Designing a minibinder against a SET domain-containing protein

The starting design is a helical minibinder of 79 residues: GLEPMMTAKQVYEKARALGKENPIEYAHDYSKKQQRIADEALKAGDFRLFRRIFRQGKKFGKDLEKLQNEWVAEQRDRR

Its target is a SET domain-containing protein from unclassified Gammaproteobacteria, or possibly one domain of that protein: MNNIYFPPYFVVKNGIHGLGVFITADLKKGKIVFKMKGKMVNTPSRTSVQIGMNKHIEDNIAGHINHSCTPNVAVHRRMHYFICLRDIKEGEEIMFDYNQNEDMIAAPFICECCQKKIMGRKRPVKTQPKIRVAEHA

Computed backbone of the complex, before any changes:
Amino acid sequence: MNNIYFPPYFVVKNGIHGLGVFITADLKKGKIVFKMKGKMVNTPSRTSVQIGMNKHIEDNIAGHINHSCTPNVAVHRRMHYFICLRDIKEGEEIMFDYNQNEDMIAAPFICECCQKKIMGRKRPVKTQPKIRVAEHA
Amino acid sequence: GLEPMMTAKQVYEKARALGKENPIEYAHDYSKKQQRIADEALKAGDFRLFRRIFRQGKKFGKDLEKLQNEWVAEQRDRR
Repeated sequence: MNNIYFPPYFVVKNGIHGLGVFITADLKKGKIVFKMKGKMVNTPSRTSVQIGMNKHIEDNIAGHINHSCTPNVAVHRRMHYFICLRDIKEGEEIMFDYNQNEDMIAAPFICECCQKKIMGRKRPVKTQPKIRVAEHA
Repeated sequence: GLEPMMTAKQVYEKARALGKENPIEYAHDYSKKQQRIADEALKAGDFRLFRRIFRQGKKFGKDLEKLQNEWVAEQRDRR
């Protein structure tokens, strides 16, 4: 055993785009980052994370996890935790794909990396700008 | 010899009194220092010291998680 790490493995702090959740120790693919413990609600809010049909958690930590079209964590809806999709190094920000997890997002926005509208998976976009970039592949 | 490990609450309050912008990050840095002491104890075969720090570190982590939730709630009013 070369290194001993005490949980929690994350800190909320300012990043380039405001508050985000950052990893404080190297994590392997499949590692659980944390389990959400906030209030369950039936509709999405700006800080909620969807965990089922009409089921959302308003967790103070999870509410600061930002979106990425190339995520490094995913929501486990049944167990209410975030799991590493790949190895994550100390200092990296964790992000999940809102369009994959959320049916509807309370405050939609345009992703700067791909110009895709981030609105959730139940919103077909018929007039979306024709920006086809490979960063999603 | 080593000084007793501070509690998460003690470190957090110290950070706030010092005016640290992010007292949670300060407490994580403290925890990393304690983790290095535990690692050195394990390498030296001082299993009593290692187990003591490990238990204290687990409690520190649980308490720090609660403090982080409180601190984050304070910051949301500034968004």

Every structure and binding effect here is predicted by computation, and none is measured. Names such as F6 denote target residues unless marked as the binder's, and a numbered "position" always belongs to the binder.

The binder lays its second and third helices against the target. Binder Q35, F50, I53 and F54 gather around the target's N-terminal loop at I4, Y5 and F6. Binder N22, H28 and Q68 hydrogen-bond to the backbone of the strand running from F10 to V12. Salt bridges reach K13, E90 and K37, and the end of the third helix rests by N60 and I61. Each step alters the best design so far, called the template, and only advantageous steps are carried forward.

What follows from D to E at position 39 and L to I at position 64, where the aspartate grazes M1 through I4 and the leucine grazes P8? The pair is predicted to be tolerated. Glutamate settles against I4 and isoleucine against P8, but such conservative substitutions probably alter too little to matter.

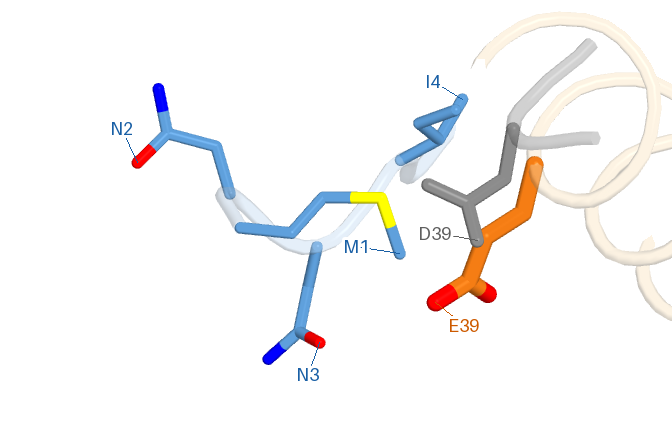
D to E at position 39 is shown with the old side chain gray, the new one orange and target M1 through I4 blue. Only one of the repeated predictions is pictured each time, with dashes for its possible hydrogen bonds; the description keeps to bonds found in a majority of the models.

How does the template take G to W at position 61 with Q to H at position 68? The glycine skims P7 and P8, while the glutamine bonds to the F10 and V12 backbone and lies against that strand and I61. The step is predicted to be severely damaging. No reliable pose emerges; tryptophan may crowd the prolines, or histidine may miss the bonds that glutamine's amide makes.

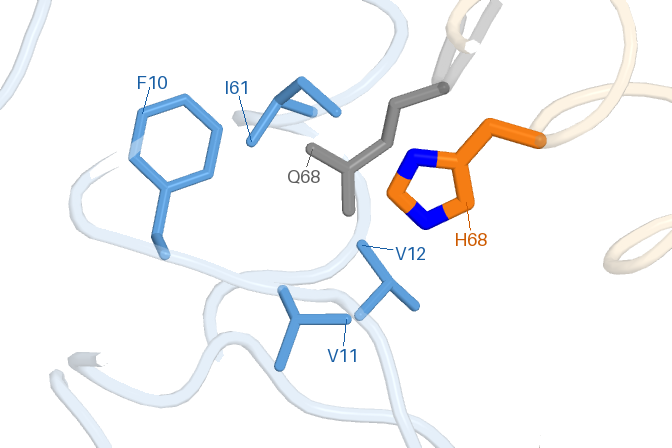
Q to H at position 68 appears beside target F10, V11, V12 and I61.

What about K to P at position 32, Q to K at position 35 and R to E at position 79? The original lysine pairs with E90, the glutamine covers I4 through F6, and the arginine has no lasting partner. These substitutions are predicted to be highly damaging. The binder cannot be placed with confidence, plausibly because proline disturbs the second helix and removes a salt bridge.

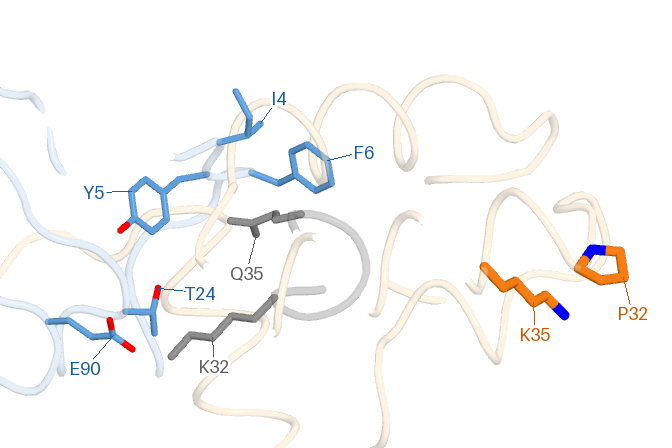
K to P at position 32 and Q to K at position 35 are overlaid on the template's pose near target I4 through F6 and E90.

What comes of Q to I at position 35, N to Q at position 69 and R to Y at position 76? The first site covers I4 through F6, the other two bond to N60, and the asparagine also meets I61. This combination is predicted to be tolerated. Isoleucine keeps the loop contacts, glutamine bonds to D59 while keeping I61, and tyrosine just brushes R46. Position 35 apparently does not need an amide.

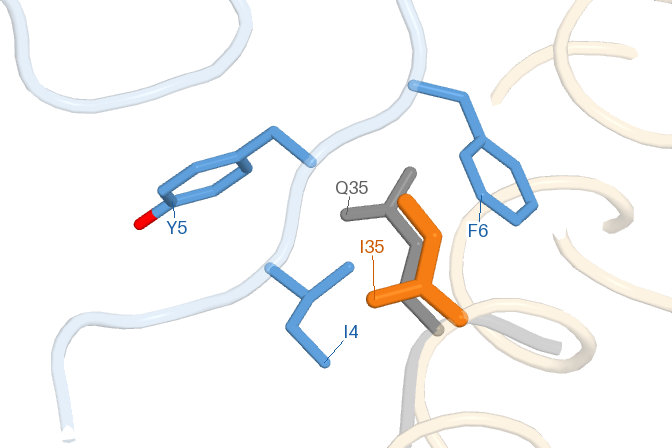
Q to I at position 35 is drawn with target I4, Y5 and F6.

How do E to Y at position 25, Q to M at position 35 and N to M at position 69 fare? The old residues meet K13, I4 through F6, and N60 with I61, respectively. The result is predicted to be severely damaging. Tyrosine leans on V11, the first methionine misses I4, and the second only grazes N60. Losing the K13 salt bridge is a plausible cause, as is losing polarity near N60.

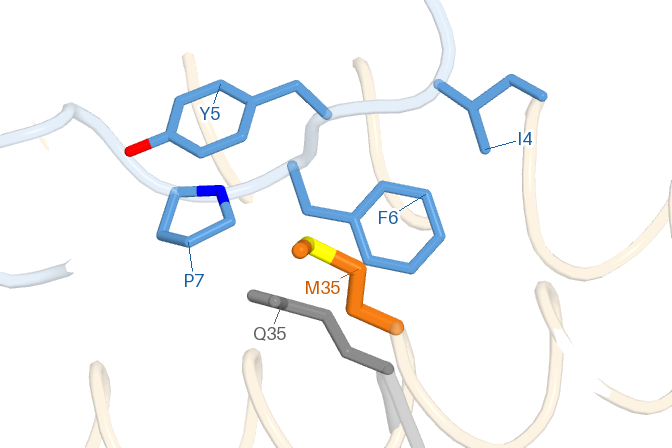
Q to M at position 35 sits beside target I4 through P7.

What happens with V to A at position 72, which touches V12 and N60, and R to K at position 79, which has no stable contact? The pair is predicted to be advantageous and enters the template. Alanine keeps N60 and bonds through its backbone to H64, while binder N69 gains a side-chain bond to N60. Since the lysine stays unengaged, the smaller alanine may let the helix seat better, though it is not tested alone.

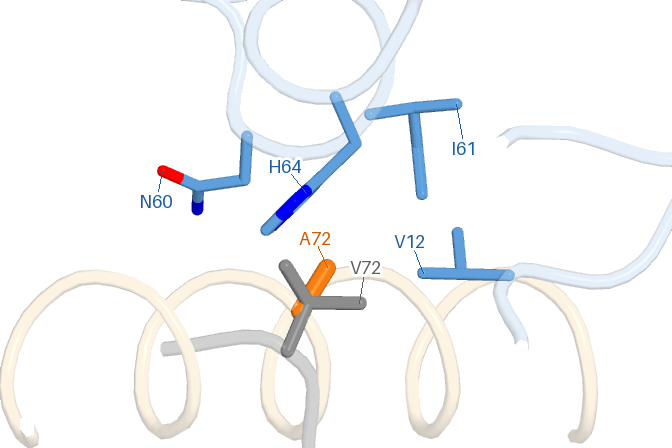
V to A at position 72 is shown among target V12, N60, I61 and H64.

What is the effect of F to Y at position 54, L to M at position 64 and R to N at position 76? In this template, phenylalanine skims F6, leucine rests on P8, and arginine meets T47 and bonds to N60. The step is predicted to be tolerated, with no net gain. Tyrosine still skims F6, methionine loosens from P8, and asparagine bonds to R46 and H64. Gains and losses may cancel.

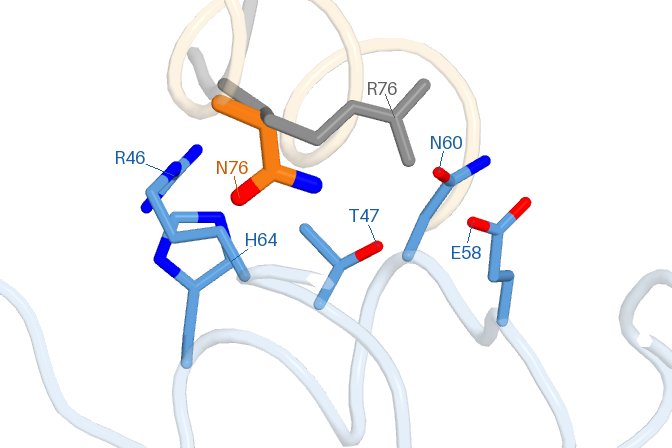
R to N at position 76 appears with target R46, T47, N60 and H64.

How does the design respond to H to R at position 28, which lies against T24, and Q to E at position 68, which bonds to F10 and V12? Together they are predicted to be highly damaging. No dependable pose results. Glutamate lacks the amide's hydrogen-bond donor and arginine is longer than histidine, so either could upset the fit along the strand.

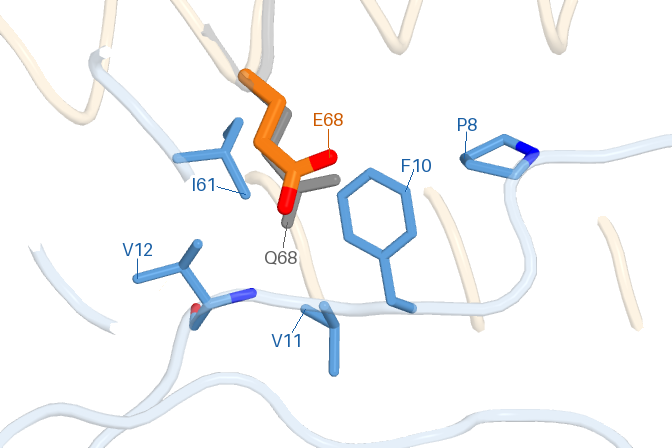
Q to E at position 68 is overlaid on the template's pose beside target F10 through V12 and I61.

What about R to D at position 36, D to V at position 39 and K to Y at position 43? The arginine has no regular partner, the old aspartate touches N3, and the lysine brushes M1. This set is predicted to be damaging. Position 36 stays unengaged, valine meets M1 and I4, and tyrosine meets M1. These contacts do not explain the loss.

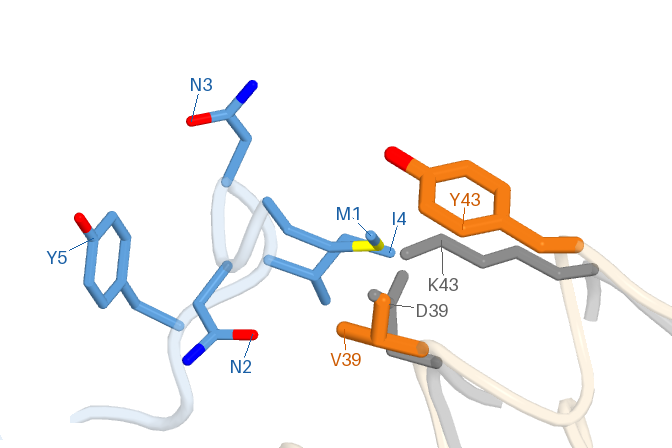
D to V at position 39 and K to Y at position 43 are drawn with target M1 through Y5.

What follows from S to F at position 31, G to L at position 57 and K to E at position 58, all sites that scarcely reach F6? The step is predicted to be advantageous, and all three join the template. Each new side chain presses against F6, and phenylalanine also covers P7. Enclosing the target's aromatic ring probably outweighs the contacts lost elsewhere, though no single substitution can take the credit.

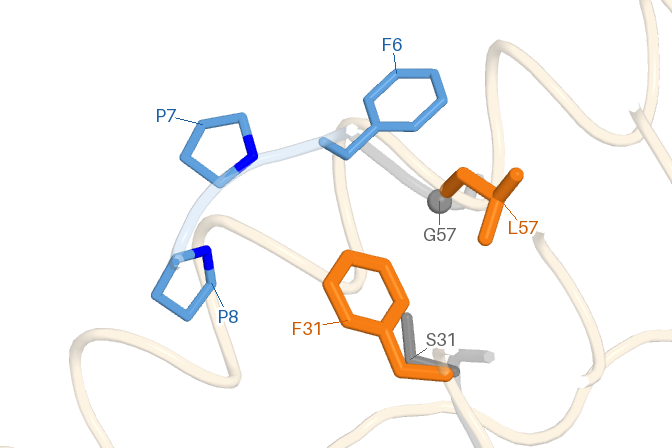
S to F at position 31 and G to L at position 57 appear with target F6, P7 and P8.

How do F to Y at position 31 and F to R at position 54 fare, given that both rings touch F6 and the first also touches P7? They are predicted to be tolerated. Those contacts persist, and tyrosine adds a bond to the P7 backbone without evident benefit. Arginine's long aliphatic stem may stand in for the ring.

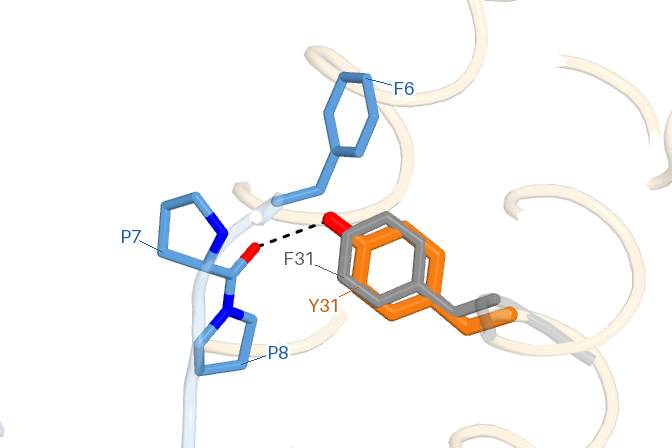
F to Y at position 31 is shown beside target F6, P7 and P8.

What comes of D to Y at position 39, F to M at position 54 and N to I at position 69? The old residues touch I4, touch F6 and bond to N60, respectively. The combination is predicted to be damaging. Tyrosine spreads over M1 through I4 and methionine meets I4 and F6, but isoleucine cannot keep the side-chain bond to N60. Binder H28 also loses its bond to F10, and these polar losses may dominate.

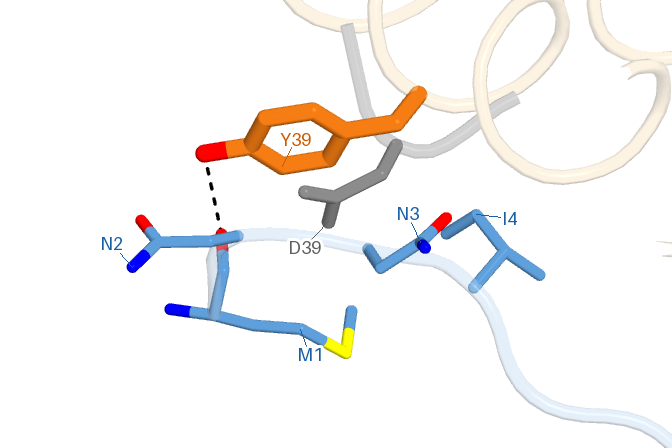
D to Y at position 39 is drawn with target M1 through I4.

What happens with H to W at position 28 and K to I at position 43? The histidine sits among P8, V11 and T24 and bonds to the F10 backbone, while the lysine rests on M1. This pair is predicted to be severely damaging. The binder's placement becomes uncertain, perhaps because tryptophan is too bulky for the histidine's niche.

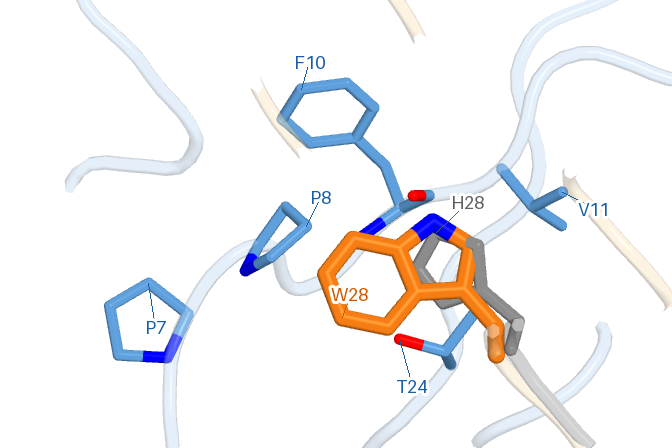
H to W at position 28 is overlaid on the template's pose near target P8, F10, V11 and T24.

How does the template take L to F at position 42, F to I at position 54 and A to V at position 73? These sites graze I4, touch F6 and touch N60, respectively. The step is predicted to be damaging. The new phenylalanine finds no lasting partner, isoleucine meets Y5 and F6, and valine keeps N60. Binder D39 and F50 both let go of I4, suggesting a poorer fit around the loop.

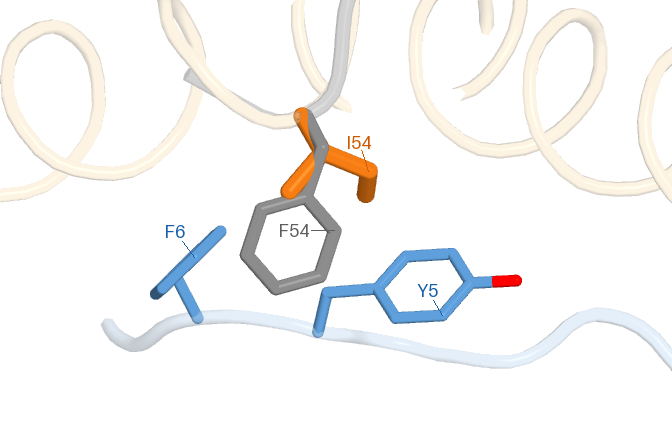
F to I at position 54 appears beside target Y5 and F6.

What about N to D at position 69 and A to K at position 73, where both residues touch N60 and the asparagine also bonds to it? These substitutions are predicted to be tolerated. Both keep N60, and aspartate preserves the hydrogen bond. It also forms a salt bridge with K37, a gain that repulsion from nearby D59 may offset.

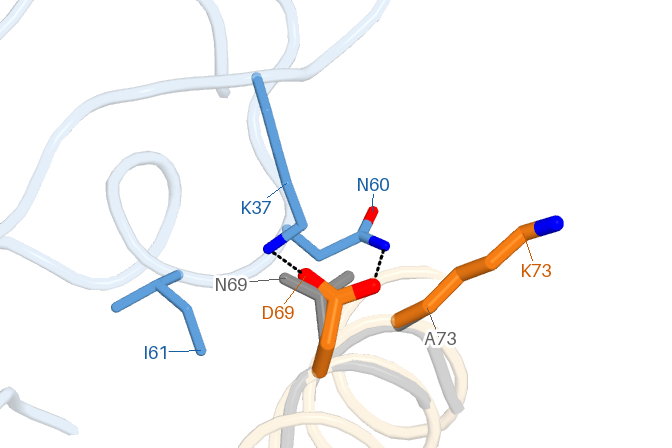
N to D at position 69 and A to K at position 73 are shown with target K37, N60 and I61.

What is the effect of E to K at position 25, D to S at position 39 and K to G at position 79? The glutamate pairs with K13, the aspartate touches I4, and the terminal lysine is unengaged. The result is predicted to be highly damaging. Serine bonds to the I4 backbone, glycine stays free, and the new lysine only brushes V11 and K13. Reversing the charge opposite K13 is the likeliest cause.

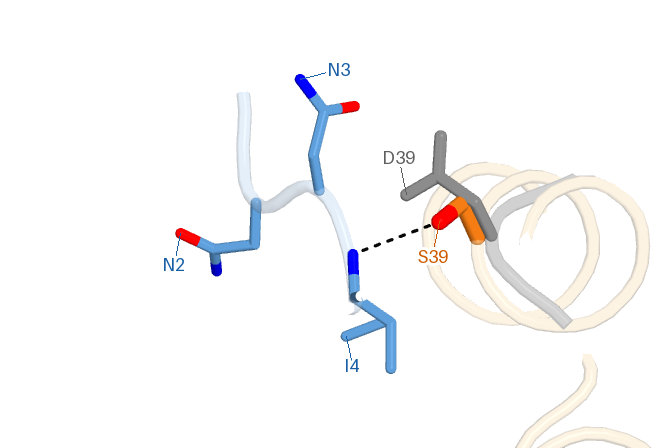
D to S at position 39 is drawn beside target N2, N3 and I4.

What follows from D to Y at position 39, F to Y at position 54 and E to V at position 58, where the first site touches I4 and the others F6? The set is predicted to be advantageous and becomes the template. Binder Y39 covers M1 through I4 and bonds to the M1 backbone, while the other two keep F6. The same tyrosine appears earlier in a damaging step, so its companions seem to matter: here binder N69 is retained, and valine may suit F6 better than glutamate does.

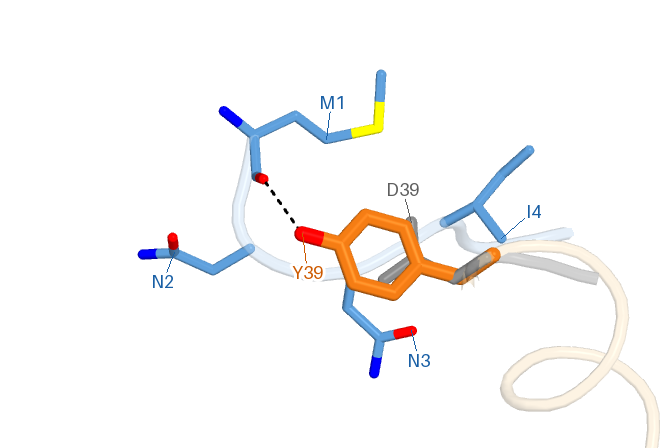
D to Y at position 39 appears alongside target M1, N2, N3 and I4.

How do E to Q at position 21, K to H at position 32 and E to I at position 65 fare? The first glutamate skims N14, the lysine pairs with E90, and the second glutamate skims P8 and K37. This step is predicted to be severely damaging. The binder shifts, histidine only grazes T24, the other two disengage, and binder Y39 loses M1. The missing E90 salt bridge may have been holding the pose in place.

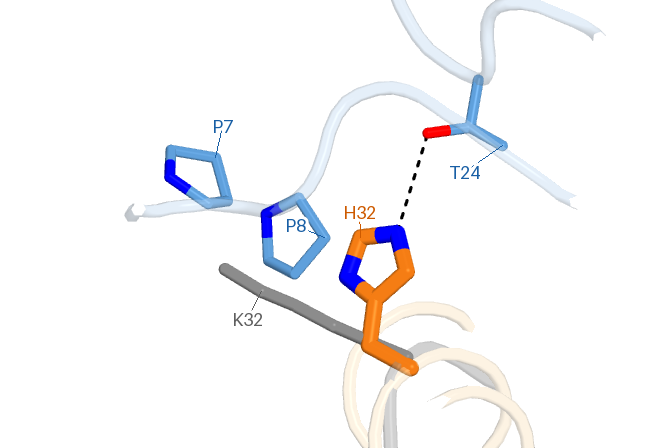
K to H at position 32 is shown near target P7, P8 and T24, with the old binder overlaid on the new pose.

The best design carries binder F31, Y39, Y54, L57, V58, A72 and K79. Together these are predicted to be strongly advantageous over the start, with a confidently modelled interface.

Its sequence is: GLEPMMTAKQVYEKARALGKENPIEYAHDYFKKQQRIAYEALKAGDFRLFRRIYRQLVKFGKDLEKLQNEWAAEQRDRK

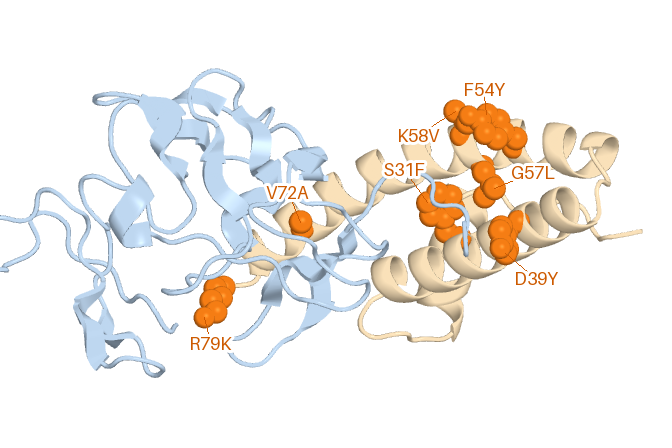
The whole final complex shows the target in pale blue, the binder in pale orange and the side chains that differ from the start as orange spheres.

The predictions favor a binder that holds the target's strand with precise polar contacts and wraps its N-terminal loop in largely nonpolar side chains. Along the strand, they favor histidine at position 28 and glutamine at position 68, supported by glutamate at position 25 opposite K13 and lysine at position 32 opposite E90. Around F6, they favor an aromatic ring at position 31, leucine and valine at positions 57 and 58, and phenylalanine or tyrosine at position 54, where arginine is also tolerated. Tyrosine at position 39 can extend that cover to M1. Near N60, they favor a small residue at position 72 and a hydrogen-bonding one at position 69.

Because the substitutions come in groups, the warnings are inferences too. The predictions disfavor enlarging positions 28 or 61, replacing glutamine at position 68, making position 69 hydrophobic, putting proline in the second helix, and giving up the salt bridge to K13 or E90.